Side-chain preferences of a minibinder modelled against a Rhodobacterales amidohydrolase

The starting design was an 85-residue minibinder that laid three helices against a largely helical surface of its target, an amidohydrolase family protein from Rhodobacterales. All structures and effects on binding described here came from computation rather than experiment.

Target sequence: MTTPLGIIDAHVHVFEPKKFPYATKRNYTPGEATAENLRNHMLRIGADKVVIVQPSPYGADNQATVQAVEILGQDVARAIAVIDPERTAPEFVSSLWHSGVRGVRANLKTSGQTGIDTARRQLEQLADRLSGTDMALQIFLPADVIVELKDTIRGLGRLTILDHFAGLKIGDPNFSSTLDGLQEVLVLPNVVLKVSGSVRATDYADTPVAMEPFIPALFDAAKDRIVWGSDWPHTGKSSERAARPLSEIEPFMEIDDAKSLGYIREWCRSEAEFRNITYGTSKEIYGF

Starting design: MSKVSKEYLEMVMKASPEGRKALRRIYRLLKKEFPDDKSSELYELLYDFMMYLDRVDGEASEDYDELSDEELSELIREFRKAIGR

Computed backbone of the complex, before any changes:
């Protein structure tokens, strides 16, 4: 018996600033992208499930993200939260789980050698606070930092999801050695590669095509531990934010998500791999 | 070492969708033939193989996206002999 095919979009954000004000300490001010707008995105790409990831403008205030799960229903949506491990009680972690949260995104900032040691400690603190739960960790860091954190990641004791091609960026000074080192991380059984947000991995205009040369190396290492996400509604690049005041709304990028999903299909060696990357693996990881 | 070359990326960006799919197949066939090489080295070998193919077999170089895995594997084995590996 075959089941109908569906798509799980494992990486979207919602923004409802009229109901949930952004944190005063933030790097940009996005416009509105509501659960209703998300439904329209889902219809456009044929997604029947989503994973709503806490965006940085909300910091550790997960209310907008959790409300979007409530609006859509837990049979349709799961969430990735942000917490402060020093200030978050274990019973609050349990309440996040019951609200449909299935992981925590590490809000890591790296700057030189001190930044790597700080990231290590923060990851270990988060893993400790999540002890006794099946919550995943989700991180977005430069791939060369991910390589430096290999032993830490191996030891976290939970699934660890590497956003946006594991932070790989074409043109980085040590790209060759980083690509080789990343293989050693992606083969780890607790590591999941999220293929999402290709615009963050390259400065080329046709960004999914620019990633294609390196797909075999990434996919062969990660094997069946790959998930897909659109990164809807496509907030801007960090490199462009220093010049914009927080009072000014940063526009969303216009990305054709159906075309992006088409590239995922072209990268897969079989229909079964495509169905796993766009549905089966995410269903398992996020507990649908 | 910065050997995942700009030249290879530029070749990929110019290729048709069928050509890019074939380059991904060739990478995996090279990995099978050179199992001890790292990914970065395999991408350099892929570029070198495409230049080799263009030099010694213009028909295959023009139509590489139409070749079977068996045909490509044979050309890769010839390439391996030619480079002394």
């Amino acid at each position: 018996m075959t089941t109908p095919l569906g798509i799980i979009d494992a990486h979207v954000h919602v923004f409802e600033p009229k109901k949930f004000p952004y944190a005063t300490k933030r790097n940009y001010t996005p416009g509105e992208a509501t659960a209703e707008n998300l439904r329209n995105h889902m219809l456009r790409i044929g997604a029947d499930k989503v994973v709503i990831v806490q965006p940085s403008p909300y910091g550790a205030d997960n209310q907008a993200t959790v409300q979007a799960v409530e609006i859509l229903g837990q049979d349709v949506a799961r969430a990735i939260a942000v917490i402060d491990p020093e200030r978050t009680a274990p019973e609050f972690v349990s309440s996040l789980w019951h609200s449909g949260v299935r992981g925590v995104r590490a809000n890591l900032k790296t700057s030189g050698q001190t930044g790597i040691d700080t990231a290590r400690r923060q990851l270990e603190q988060l893993a400790d606070r999540l002890s006794g739960t099946d919550m995943a960790l989700q991180i977005f860091l430069p791939a060369d930092v991910i390589v430096e954190l290999k032993d830490t990641i191996r030891g976290l004791g939970r699934l660890t999801i590497l956003d946006h091609f594991a932070g790989l960026k074409i043109g980085d000074p040590n790209f060759s050695s980083t690509l080789d080192g990343l293989q050693e991380v992606l083969v780890l059984p607790n590591v999941v590669l999220k293929v999402s947000g290709s615009v963050r991995a390259t400065d080329y205009a046709d960004t999914p095509v620019a990633m294609e040369p390196f797909i075999p190396a990434l996919f062969d290492a990660a094997k069946d531990r790959i998930v897909w996400g659109s990164d809807w509604p496509h907030t801007g690049k960090s490199s462009e934010r220093a010049a914009r005041p927080l009072s000014e709304i940063e526009p969303f990028m216009e990305i054709d998500d159906a075309k992006s999903l088409g590239y995922i299909r072209e990268w897969c060696r079989s229909e079964a791999e495509f169905r796993n990357i766009t549905y089966g693996t995410s269903k398992e990881i996020y507990g649908f | 070492m910065s050997k995942v070359s700009k030249e290879y990326l530029e070749m990929v960006m110019k290729a048709s969708p069928e050509g890019r799919k074939a380059l991904r197949r060739i990478y995996r066939l090279l990995k099978k033939e050179f199992p001890d090489d790292k990914s970065s080295e395999l991408y350099e070998l892929l570029y070198d193989f495409m230049m080799y193919l263009d030099r010694v077999d213009g028909e295959a170089s023009e139509d590489y996206d139409e070749l079977s895995d068996e045909e490509l594997s044979e050309l890769i084995r010839e390439f391996r002999k030619a480079i002394g590996r």

At the centre of the site, binder Tyr8, Leu9, Val12 and Tyr43 gathered around target Pro213, while binder Tyr27 covered target Pro216 and Ala217. Acidic target residues bordered this nonpolar patch. Glu212 paired with binder Arg20 and Arg24, Asp220 paired with binder Arg28 and Lys31, and Asp180 formed hydrogen bonds with binder Ser39 and Ser40. Each trial placed a mutation in the best binder so far, termed the template, and was judged against it.

Trial 1. The interaction made by the Arg24Leu variant was predicted to lose much of the template's strength. In helix 2, the arginine had formed a salt bridge with target Glu212, bonded to the backbone of Glu266 and touched Pro216 and Trp267. Leucine can supply neither polar interaction, which may explain why the variant could not be placed reliably.

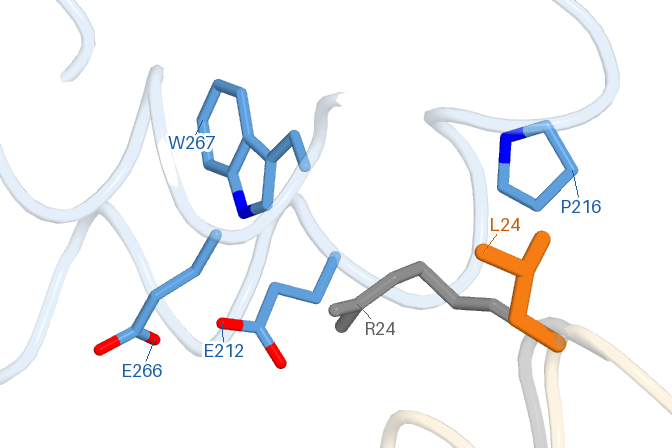
Arg24Leu, with the old side chain in gray, the new one in orange and target Glu212, Pro216, Glu266 and Trp267 in blue. Here and below, any dashes link polar atoms that lie close in one sampled model; some don't hold up in repeat predictions, and the text doesn't count them.

Trial 2. For modelled binding to the target, Tyr27Leu was highly detrimental. The tyrosine had extended from helix 2 over target Pro216 and Ala217, and the variant had no dependable binding position. A flat aromatic ring probably covers this surface better than a shorter, branched side chain.

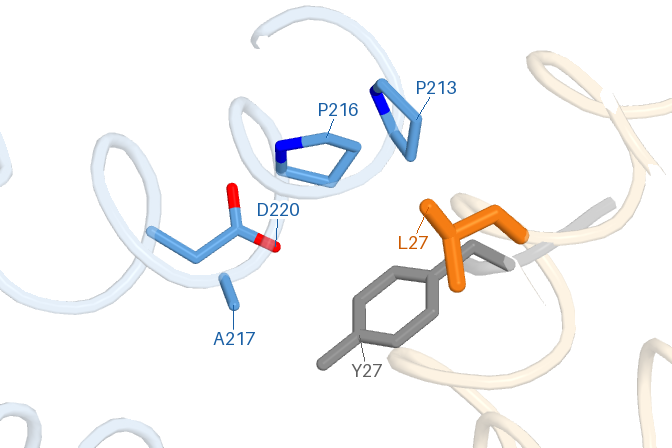
Tyr27Leu laid onto the template's pose, with target Pro213, Pro216, Ala217 and Asp220.

Trial 3. For Ser40Asn, binding was expected to fall steeply. Near the start of helix 3, the serine had touched target Ser176 and bonded to Asp180 through both backbone and side chain. Asparagine is also polar, but its bulk may have disrupted this close fit; the variant's placement remained uncertain.

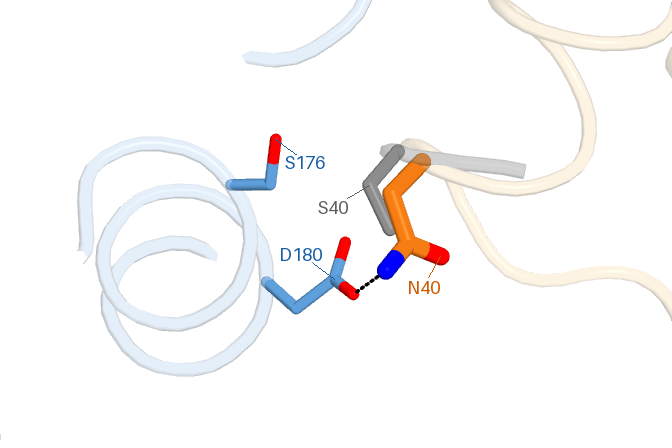
Ser40Asn beside target Ser176 and Asp180.

Trial 4. In this binder, Leu9Glu reduced predicted binding. The helix 1 leucine had rested against target Tyr204 and Pro213, whereas glutamate only grazed Pro213 and Phe214. Binder Ser39 also lost contact with target Leu179. A carboxylate, being costly to strip of water, probably suited these nonpolar surroundings poorly.

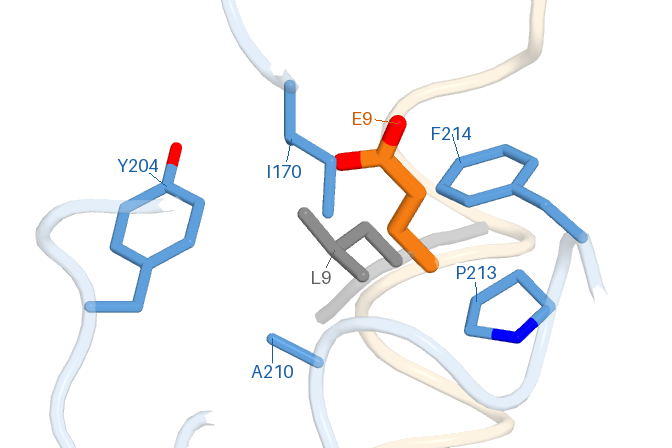
Leu9Glu with target Tyr204, Pro213 and Phe214.

Trial 5. The Lys38Ser variant kept roughly the predicted binding strength of the template. In the loop before helix 3, serine preserved the lysine's contact with target Asp180 and added a hydrogen bond to it. Binder Val4, however, lost its backbone bond to target Ser176 and its contact with Phe214. These changes may have cancelled out, and the template retained lysine.

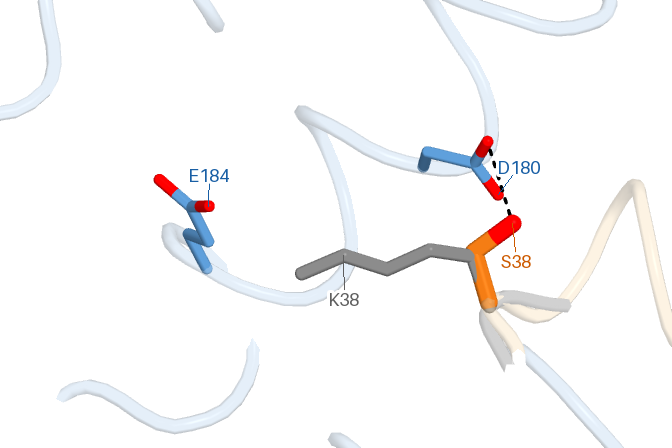
Lys38Ser near target Asp180 and Glu184.

Trial 6. Leu9Phe was detrimental to computed binding. The ring kept target Tyr204 and reached Ile170, Ala210 and Phe214, but gave up Pro213. Elsewhere, binder Met1 gained target Phe175, while binder Val4 lost its bond to target Ser176 and binder Arg24 parted from target Trp267. The wider reach apparently did not repay the losses, although the contacts offered no single clear cause.

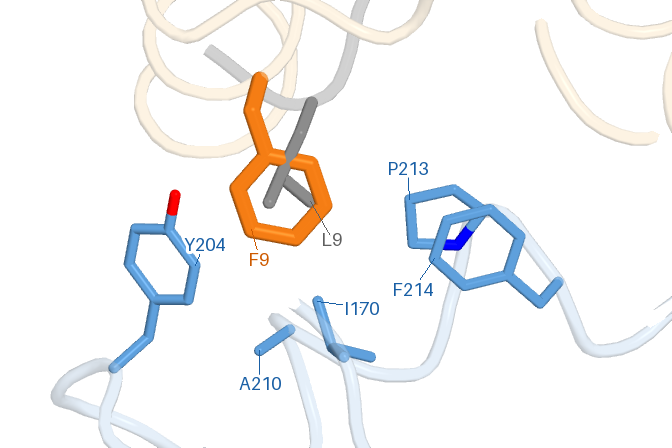
Leu9Phe among target Ile170, Tyr204, Ala210, Pro213 and Phe214.

Trial 7. With Arg28Gly, the model expected binding to fall. The arginine had formed a salt bridge with target Asp220 and lain against Pro216 and the like-charged Arg269. Glycine made no lasting contact, and its flexibility may also have loosened helix 2.

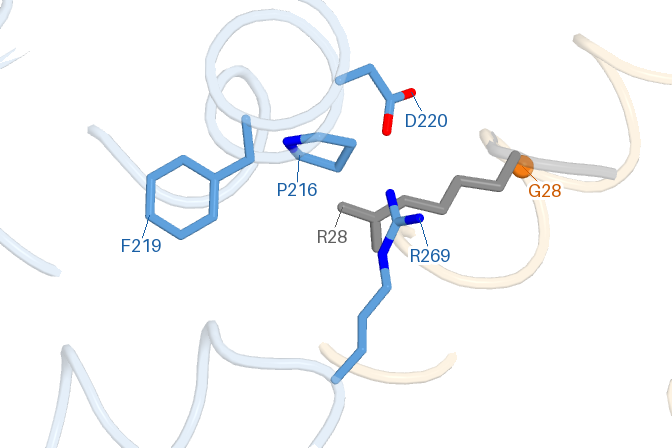
Arg28Gly with target Pro216, Asp220 and Arg269.

Trial 8. Ser40Gln greatly reduced modelled binding. The hydroxyl that had bonded to target Asp180 was removed, and no convincing complex emerged. Together with the asparagine result, this suggested that position 40 needed small size as well as hydrogen-bonding ability.

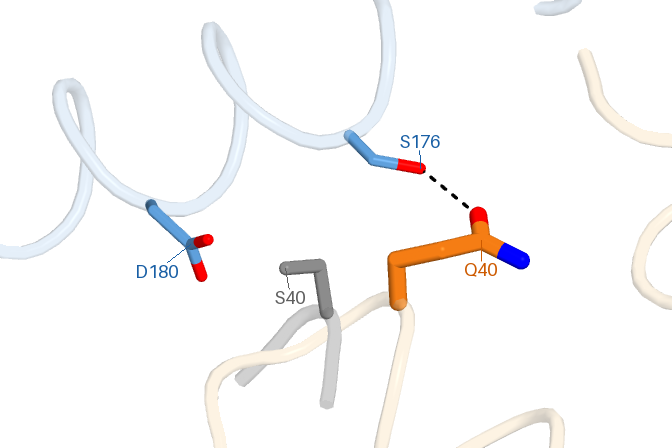
Ser40Gln beside target Ser176 and Asp180.

Trial 9. The predicted interaction of the Arg28Glu variant was far weaker than the template's. Its contacts could not be assigned with confidence, but glutamate would put a negative charge near target Asp220, the arginine's former partner. Repulsion there plausibly outweighed any attraction to target Arg269, making charge reversal costlier than removal of the side chain.

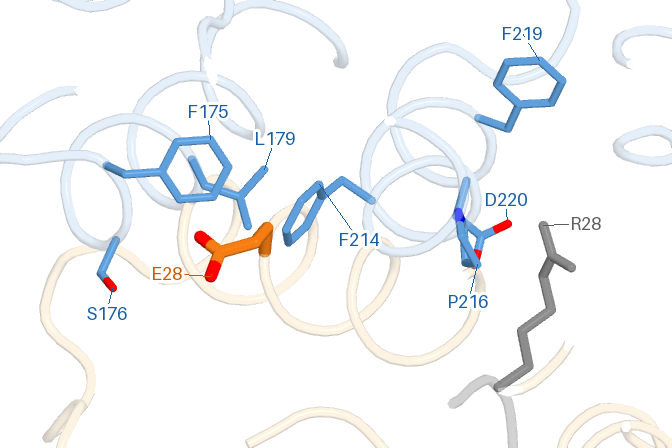
Arg28Glu laid onto the template's pose, with target residues including Pro216, Phe219 and Asp220.

Trial 10. For predicted binding to the target, Val12Phe was beneficial. Valine had reached only target Pro213 from helix 1, whereas phenylalanine spanned Glu212 as well, presumably covering that surface more fully. The binder's N-terminus also changed its contacts: Met1 formed a backbone bond with target Asp172 and touched Phe175, and binder Ser5 replaced Val4 in bonding to target Ser176. This variant became the template.

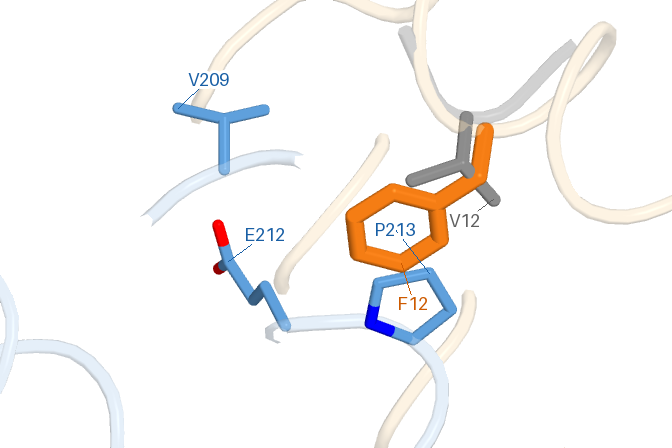
Val12Phe with target Val209, Glu212 and Pro213.

Trial 11. For Arg24Leu, now made alongside Phe12, binding was expected to drop sharply. Leucine still touched target Pro216, but the salt bridge to Glu212 and the bond to the Glu266 backbone disappeared, as did binder Met1's contacts with target Asp172 and Phe175. On both templates, a nonpolar side chain seemed a poor substitute for arginine's charged tip.

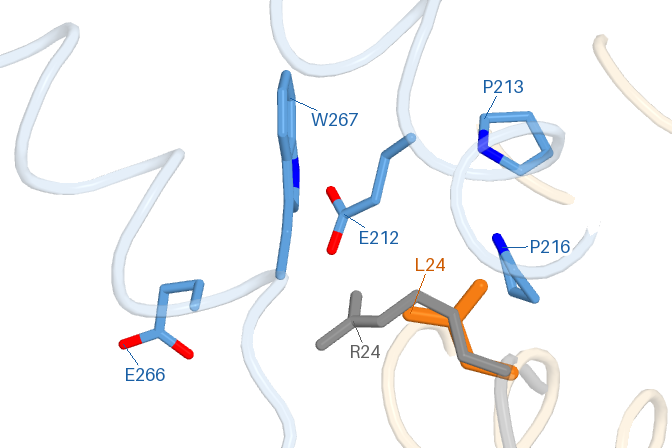
Arg24Leu with target Glu212, Pro216 and Glu266.

Trial 12. In this binder, Lys31Gly severely reduced predicted binding. The lysine's salt bridge to target Asp220 was removed, and the variant found no well-defined position on the target. Both the missing charge and glycine's tendency to destabilise a helix, here helix 2, may have contributed.

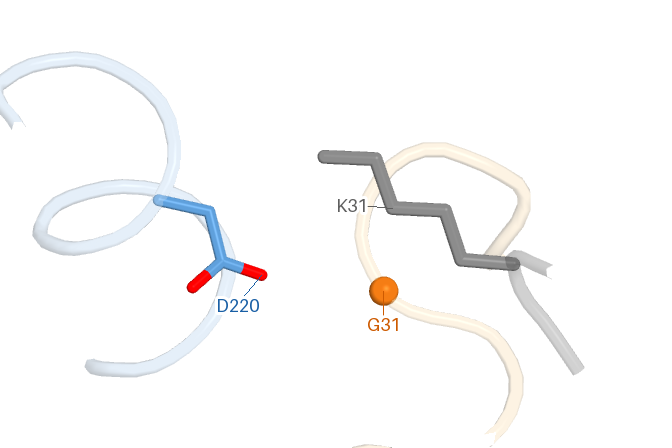
Lys31Gly laid onto the template's pose, with target Asp220.

Trial 13. The Phe12Leu variant lost a great deal of computed binding strength against the template. Like the original valine, leucine met target Pro213 without reaching Glu212. Binder Met1 also lost target Phe175, and binder Ser5 lost its bond to target Ser176. The aromatic ring's size and shape thus appeared to matter beyond hydrophobicity alone.

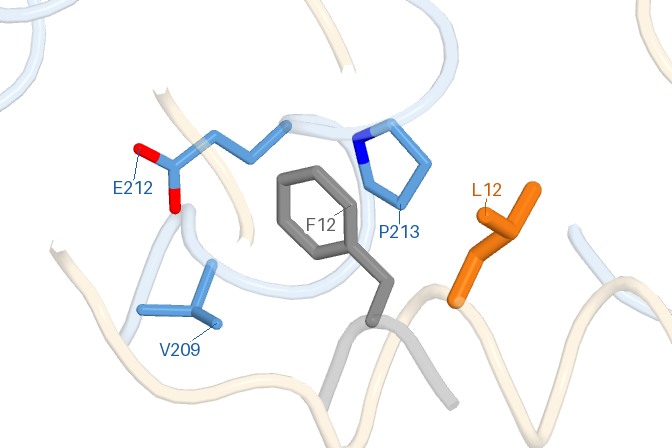
Phe12Leu with target Val209, Glu212 and Pro213.

Trial 14. Ser39Pro was beneficial for modelled binding. Serine had touched target Leu179 and formed hydrogen bonds with Asp180 and Gln183. Proline surrendered those bonds but nestled against the same residues and Ala217, which binder Tyr43 ceased to touch. Its ring may have fitted the surface better while stiffening the start of helix 3, a location proline often suits. The mutation joined Phe12 in the template.

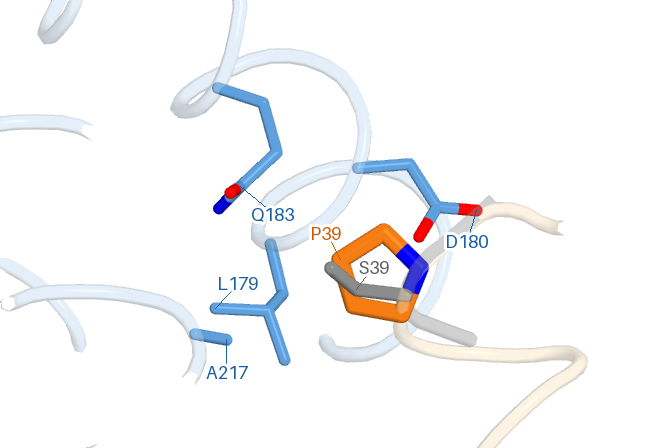
Ser39Pro with target Leu179, Asp180, Gln183 and Ala217.

Trial 15. For Arg28Tyr, the model expected binding to rise. Tyrosine lay against target Pro216, Asp220 and Arg269, giving up the salt bridge to Asp220 but removing a positive charge beside Arg269. Elsewhere, binder Ser2 gained a bond to target Ser176 and binder Tyr43 regained target Ala217, while binder Arg20 lost its salt bridge to target Glu212. Read with the glycine and glutamate variants, this suggested that position 28 favored bulk that repelled neither charged neighbour. The mutation was carried forward.

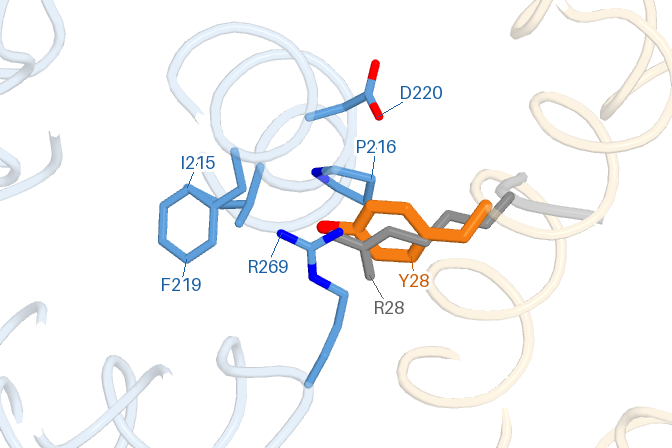
Arg28Tyr with target Pro216, Asp220 and Arg269.

Trial 16. Ser5Ile strongly reduced predicted binding. The helix 1 serine had formed a hydrogen bond with target Ser176, whereas isoleucine found no consistent partner. The binder shifted, and its Met1 and Ser2 lost their bonds to target Asp172 and Ser176, respectively. The hydroxyl may therefore have helped seat the whole N-terminus, and the template kept it.

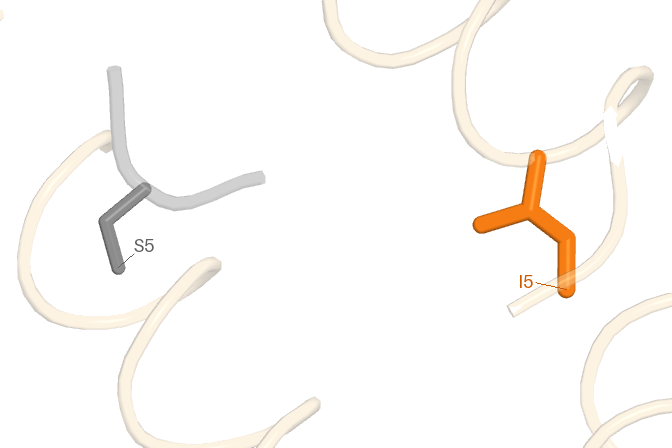
Ser5Ile, with the template laid onto the variant's pose and no target residue near enough to draw.

The best design overall combined Val12Phe, Ser39Pro and Arg28Tyr, and was predicted to bind far better than the starting design, with a confidently modelled interface.

Final design: MSKVSKEYLEMFMKASPEGRKALRRIYYLLKKEFPDDKPSELYELLYDFMMYLDRVDGEASEDYDELSDEELSELIREFRKAIGR

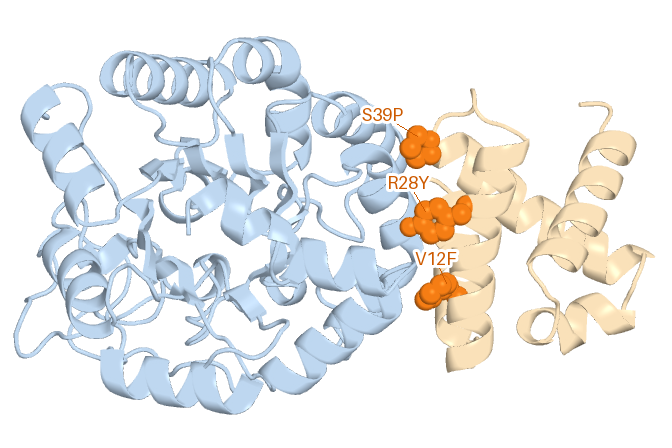
The final complex, with the target in pale blue, the binder in pale orange and binder Phe12, Tyr28 and Pro39 as orange spheres.

Against this target, the predictions favored aromatic side chains at binder positions 12, 27 and 28, covering the surface around target Pro213 and Pro216. Binder Tyr8 and Tyr43 also lined this patch, although neither was varied. At the acidic border, the preferred binder residues were Arg24 facing target Glu212, Lys31 beside target Asp220, and a rigid Pro39 followed by a small, hydrogen-bonding Ser40 at target Asp180. Binder Ser5 supplied a favored hydroxyl to target Ser176, while position 38 accepted lysine or serine. Within the binder, the predictions argued against leucine at 12, 24 or 27, glycine at 28 or 31, glutamate at 28, larger amides at 40, isoleucine at 5, and replacing Leu9 with glutamate or phenylalanine.